The target is a zinc-binding protein from the Asgard group.

Target sequence: MSAKKVYILPCSGVGKVFGSIGREASYIVVNELAKEKAKISCLPLVVKGKKELIDDIKDNHVIVVDGCPAKCSYNDVKAATGKEPEGQFLSTEVVKYNRDLKPEPNILPMGDNAKKLSRMFAENIKKKVDEILDSDKKGDE

Starting antibody Fv, with its heavy (H:) and light (L:) chains each numbered sequentially: VH: EVQLVESGGGLVQPGGSLRLSCAASGFTFSLYEMNWVRQAPGKGLEWVSWISTNEIYRYYADSVKGRFTISRDNAKNSLSLQMNSLRDEDTAVYYCAREPGPYESDGEEVWGQGTTVTVSS VL: DIQMTQSPSSVSASVGDRVTITCRASQGIDDFLAWYQQKPGKAPKFLIYAGSNLASGVPSRFSGSGSGTDFTLTISSLQPEDFATYYCLQQLFLPYTFGGGTKVEIK

Every complex described here is a computed model, and every binding outcome is a prediction drawn from those models, not a measurement.

What happens when H:E33N, H:W50Q, H:G101M and H:Y103N are made together? The variant ranks worse than the start, which stays as the parent sequence, the design on which the next changes are made. In the parent, H:Glu33 forms a salt bridge with target Lys96, and H:Trp50 lies against target Glu93 and Lys96. H:Gly101 only grazes the target, and H:Tyr103 has no stable contact. The variant cannot be placed reliably, so its contacts are unknown, but losing both a charge and a broad ring around one lysine is a plausible cost.

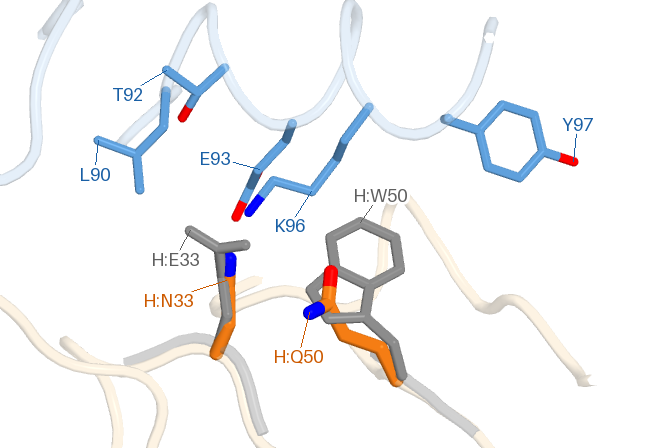
H:E33N and H:W50Q are overlaid on the parent's pose near target Glu93 and Lys96, with old side chains in gray, new ones in orange and target residues in blue. Dashes in these pictures mark polar contacts in a single prediction; the discussion ignores those that don't recur across predictions.

How does the single change L:D30Q, in CDR-L1, affect the design? Predicted binding is weaker. L:Asp30 makes a salt bridge with target Lys16. Glutamine can form hydrogen bonds but has no charge to offer a lysine. The new binding arrangement is uncertain, so the lost ion pair is only the likely explanation.

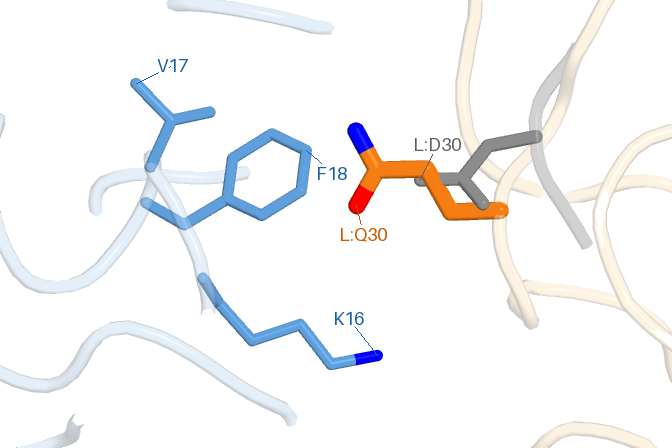
L:D30Q is shown with target Lys16, Val17 and Phe18.

What about H:Y32F and H:Y103R, combined with L:G28L and L:D30S? This design ranks worse. In the parent sequence, H:Tyr32 and L:Gly28 just brush target Lys71 and Lys102, respectively, and H:Tyr103 has no regular partner. The clearest loss is again the charge that L:Asp30 presents to target Lys16. That agrees with the previous step, though with four changes and no dependable model the cause remains open.

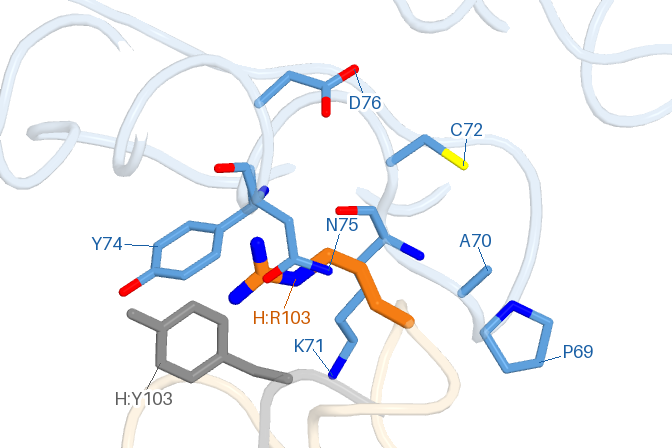
H:Y103R is overlaid on the parent's pose beside target Pro69, Ala70, Lys71 and Asn75.

Where do H:W50Y, H:T53H, H:Y59T and H:G101Q take the design? Its predicted affinity is lower. Three of these changes fall in CDR-H2, where H:Trp50 covers target Glu93 and Lys96, H:Thr53 hydrogen-bonds to that glutamate, and H:Tyr59 rests on target Tyr97. Shrinking the aromatic residues while enlarging the threonine may spoil this fit, but the variant's position is too uncertain to show it.

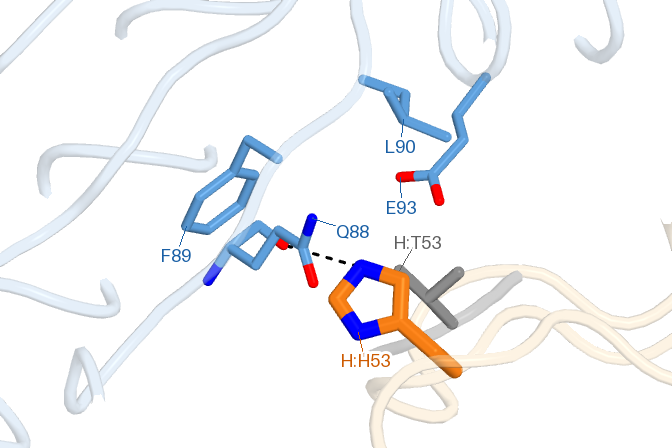
H:T53H is shown with target Gln88, Phe89, Leu90 and Glu93.

What does L:D31W do on its own? The result is expected to be a weaker binder. Like its neighbor in CDR-L1, L:Asp31 pairs with target Lys16. Tryptophan offers a large surface but no negative charge. Where the ring would settle is unresolved, yet the outcome suggests that this lysine is better served by an acid.

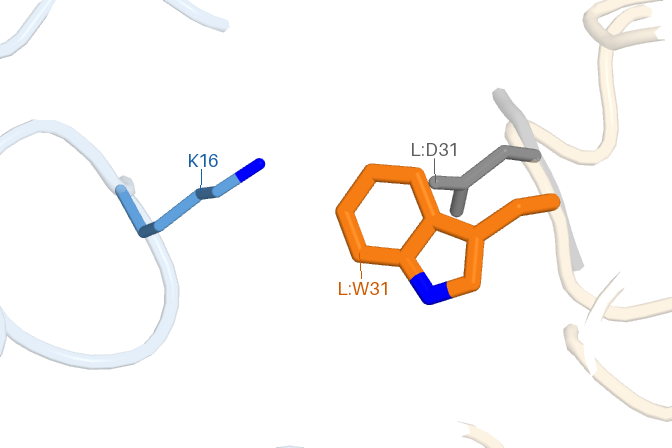
L:D31W is shown with target Lys16.

And if the only change is H:T53Y? The variant ranks worse. H:Thr53 is small and hydrogen-bonds to target Glu93, with the backbone taking part. Tyrosine also has a hydroxyl, but carries it much farther out on a rigid ring. No trustworthy pose emerges, so it is an inference that the ring crowds the site or cannot reproduce the bonding geometry.

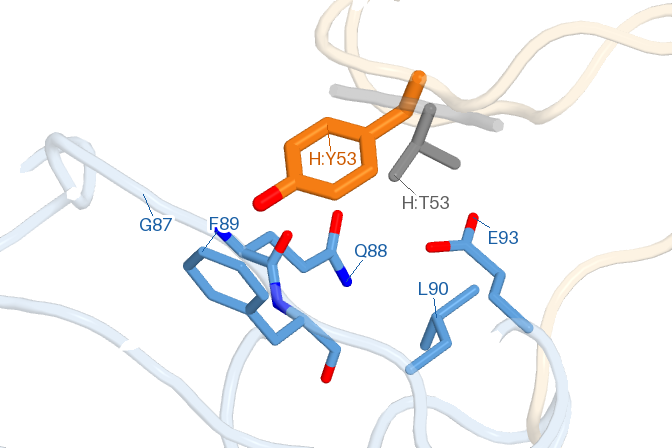
H:T53Y is overlaid on the parent's pose near target Gln88, Phe89 and Glu93.

How does the design respond to H:P102Q in CDR-H3? Predicted binding is stronger, and this variant becomes the parent sequence. H:Pro102 sits against target Pro69, and the glutamine does the same, so the contacts do not explain the gain. Replacing proline frees the backbone and adds a polar side chain, either of which might help the loop settle.

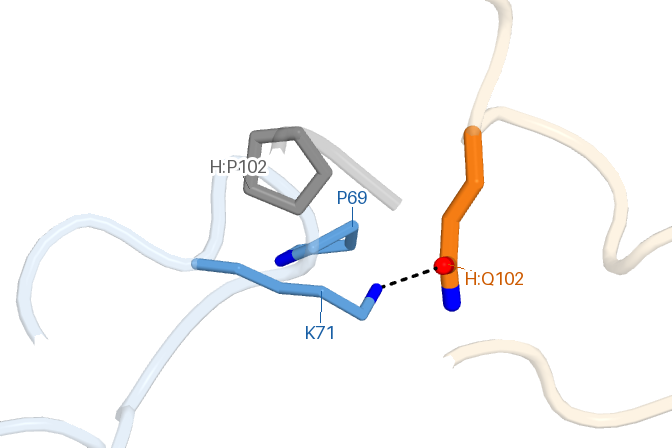
H:P102Q is shown near target Pro69 and Lys71, with the two designs superposed.

With H:Gln102 in place, what follows from H:S30N and H:E33N? Predicted affinity is far lower. H:Ser30 has only a glancing contact with target Gln88, whereas H:Glu33 forms the salt bridge to target Lys96. H:Glu33 also lies close to the like-charged target Glu93, so neutralizing it could look attractive. The result suggests that the salt bridge outweighs this repulsion, although the change is not isolated and the complex cannot be modeled with confidence.

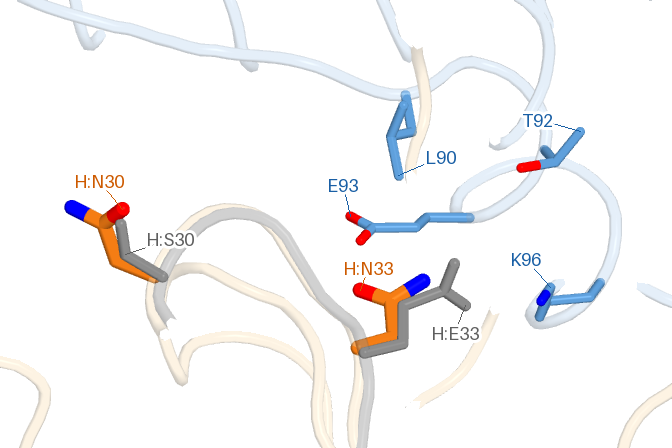
H:E33N and H:S30N are overlaid on the parent's pose, with target Thr92, Glu93 and Lys96.

What comes of joining H:Y32R, H:T53E, H:Y59F and L:D31S? The design ranks far worse. H:T53E puts an acid where threonine was bonding to target Glu93, inviting repulsion, and L:D31S takes a charged partner from target Lys16. The new arginine could also lie near target Lys71, while phenylalanine preserves the ring that met target Tyr97. Without a reliable pose, the loss cannot be divided among these changes.

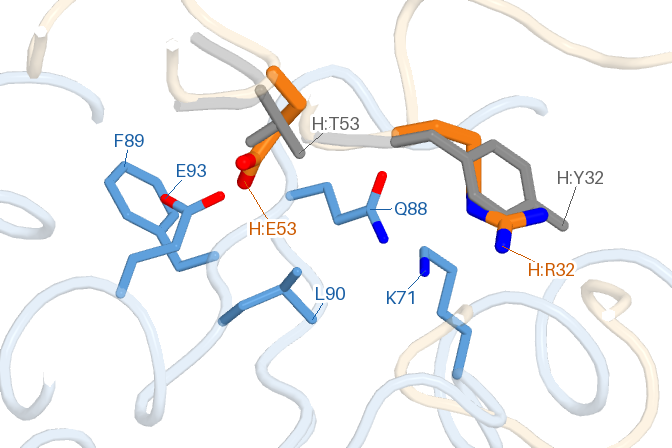
H:T53E and H:Y32R are overlaid on the parent's pose near target Lys71, Phe89 and Glu93.

What is the effect of L:G51A together with L:F93Y? The variant is expected to be a stronger binder, and both changes enter the parent sequence. L:Phe93 in CDR-L3 lay against target Arg99 and Lys102, and the tyrosine keeps these contacts while also reaching target Val95. A ring with a polar tip suits such long, charged side chains.

Elsewhere, L:Phe32 gains contact with target Thr92 and L:Pro95 with target Arg99, while L:Leu94 loses touch with target Tyr97. Neither glycine nor alanine at L:51 has a lasting target contact. The tyrosine is the more visible explanation, but an indirect effect of the alanine cannot be excluded.

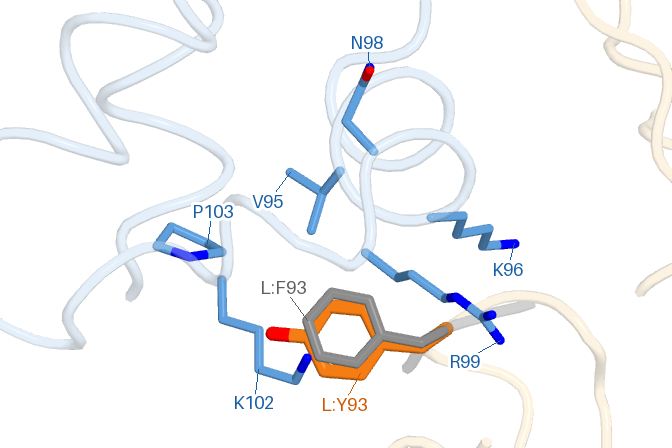
L:F93Y is shown with target Val95, Arg99 and Lys102.

How do H:L31W, H:N54R, H:P100G and L:F32M fare as a set? Predicted binding is much weaker. H:Trp31 keeps the leucine's contacts with target Lys71, Tyr74 and Gln88 and adds a hydrogen bond to that glutamine. H:Arg54 settles against target Phe89, and H:Gly100 gives up only a faint contact with target Pro69.

On the light chain, however, L:Met32 loses the packing that phenylalanine had with target Phe18 and Thr92. The salt bridges from L:Asp30 and L:Asp31 to target Lys16 also disappear, as does the hydrogen bond from L:Gln27 to target Lys102. The loosening of CDR-L1 appears to outweigh the heavy chain's local gains.

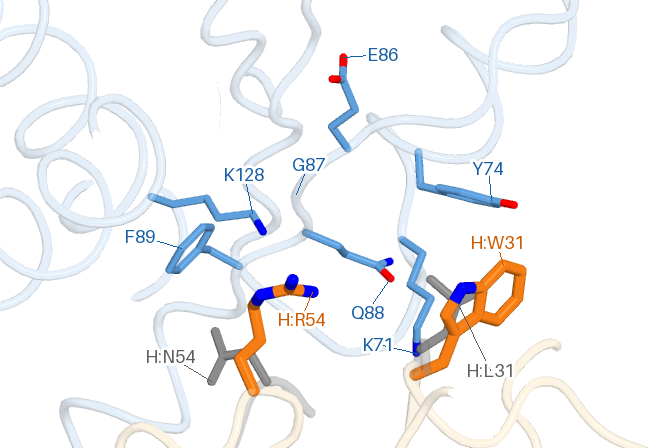
H:L31W and H:N54R are shown with target Lys71, Tyr74, Gln88 and Phe89.

What happens with H:T53L, H:Y57P, H:Y59K and H:Y103F? This variant ranks far worse. In the parent sequence, H:Tyr57 spans target Glu93, Val94 and Tyr97 and hydrogen-bonds to target Asn124, a reach that proline lacks. Leucine has no hydroxyl for target Glu93, and lysine removes the ring beside target Tyr97. H:Tyr103 merely skims target Ala70 and Asn75. Disruption of CDR-H2 is the likely cause, though the new contacts cannot be established.

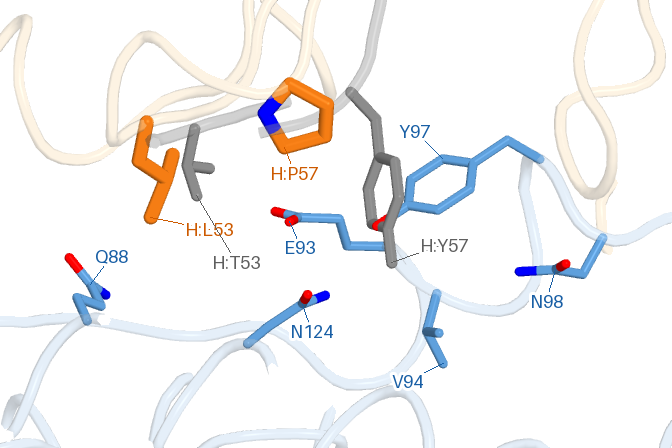
H:Y57P and H:T53L are shown with target Glu93, Val94, Tyr97 and Asn124.

What if the changes are H:R58I, H:G101H, H:Y103F and L:L94V? The design is expected to be a much weaker binder. The three original heavy-chain residues touch the target only lightly, while L:Leu94 lies against target Lys96 and makes backbone hydrogen bonds with it and with target Arg99. The variant has no well-defined placement, and the old contacts do not single out a cause. One possibility is that histidine cannot fit where H:Gly101 approaches target Pro69 and Lys71.

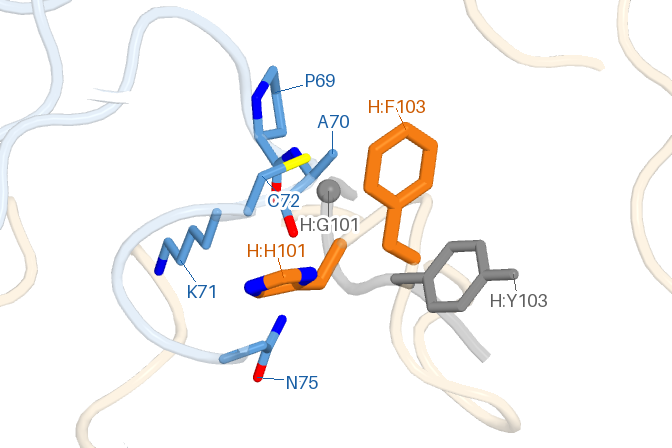
H:Y103F and H:G101H are shown with target Pro69, Ala70, Lys71 and Asn75.

How does L:L94V do when paired with H:E33S? Predicted affinity is lower. H:Ser33 hydrogen-bonds to target Glu93 and removes the like-charge pairing, but the salt bridge to target Lys96 is gone. L:Val94 retains the backbone hydrogen bonds while losing its packing against that lysine, and H:Trp50 gains contact with target Tyr97. Reduced support for the lysine seems to cost more than the new contacts return.

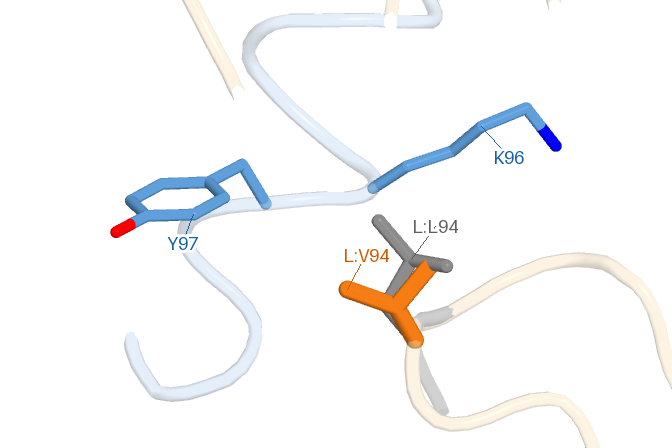
L:L94V is shown with target Lys96 and Tyr97.

And how does L:L94V do alongside H:R58S, H:Y103G and L:A55G? The variant ranks better, and all four changes are carried forward. Here L:Val94 keeps both the packing and the backbone hydrogen bond with target Lys96, although its bond to target Arg99 is lost, as is the contact of L:Pro95 with that arginine. H:Trp50 again reaches target Tyr97, which H:Ser58 only brushes, as the arginine did. Neither new glycine steadily touches the target.

These contacts do not clearly explain the gain, and no single change can claim it. Since valine appears in both better and worse variants, the accompanying changes probably make the difference.

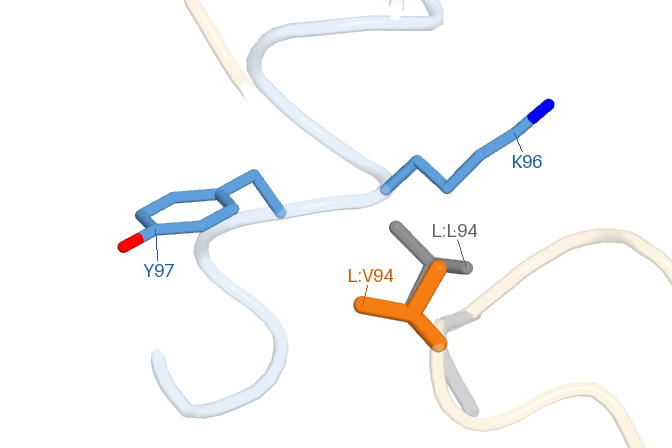
L:L94V is shown in this combination beside target Lys96 and Tyr97.

That design is the best overall and ranks far better than the start, with a confidently modeled interface. It carries H:R58S, H:P102Q, H:Y103G, L:G51A, L:A55G, L:F93Y and L:L94V.

Final sequence: VH: EVQLVESGGGLVQPGGSLRLSCAASGFTFSLYEMNWVRQAPGKGLEWVSWISTNEIYSYYADSVKGRFTISRDNAKNSLSLQMNSLRDEDTAVYYCAREPGQGESDGEEVWGQGTTVTVSS VL: DIQMTQSPSSVSASVGDRVTITCRASQGIDDFLAWYQQKPGKAPKFLIYAASNLGSGVPSRFSGSGSGTDFTLTISSLQPEDFATYYCLQQLYVPYTFGGGTKVEIK

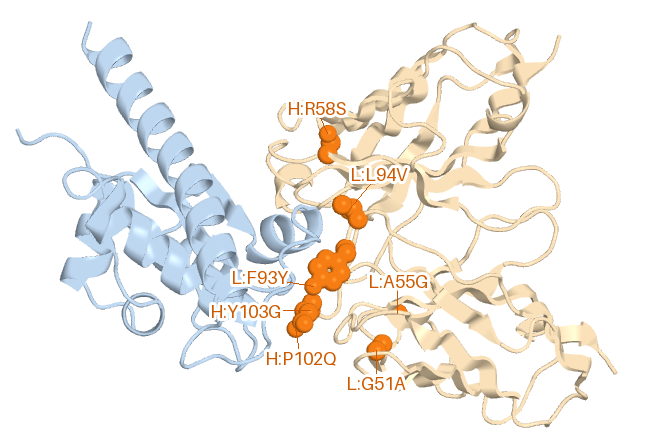
The whole final complex is shown with the target in pale blue, the binder in pale orange and the side chains that differ from the start as orange spheres.

The predictions favor a binder built around target Glu93, Lys96 and Tyr97. The lysine is met by acids at H:33 and H:99, the aromatic H:Trp50 and L:Tyr96, and the backbone of L:94. The glutamate takes a small hydrogen-bonding partner, H:Thr53, while the rings of H:Trp50, H:Tyr57 and H:Tyr59 meet the tyrosine.

Around this core, the models favor aspartates at L:30 and L:31 for target Lys16, and the hydrophobic L:Phe32 and L:Leu92 for target Phe18. L:Tyr93 lies against target Val95, Arg99 and Lys102. H:Gln102, which ends up against target Pro69 and Ala70, is the only predicted gain traced to a single change.

The predictions argue against neutralizing the acids that face target Lys16 or Lys96 and against placing a larger side chain at H:53. They also discourage stripping the rings from CDR-H2 or L:32 and enlarging H:Gly101, though that evidence, like the evidence for H:Glu33, comes only from combined changes. Predicted affinity rises when the salt bridges and aromatic contacts are preserved and the residues around them are adjusted.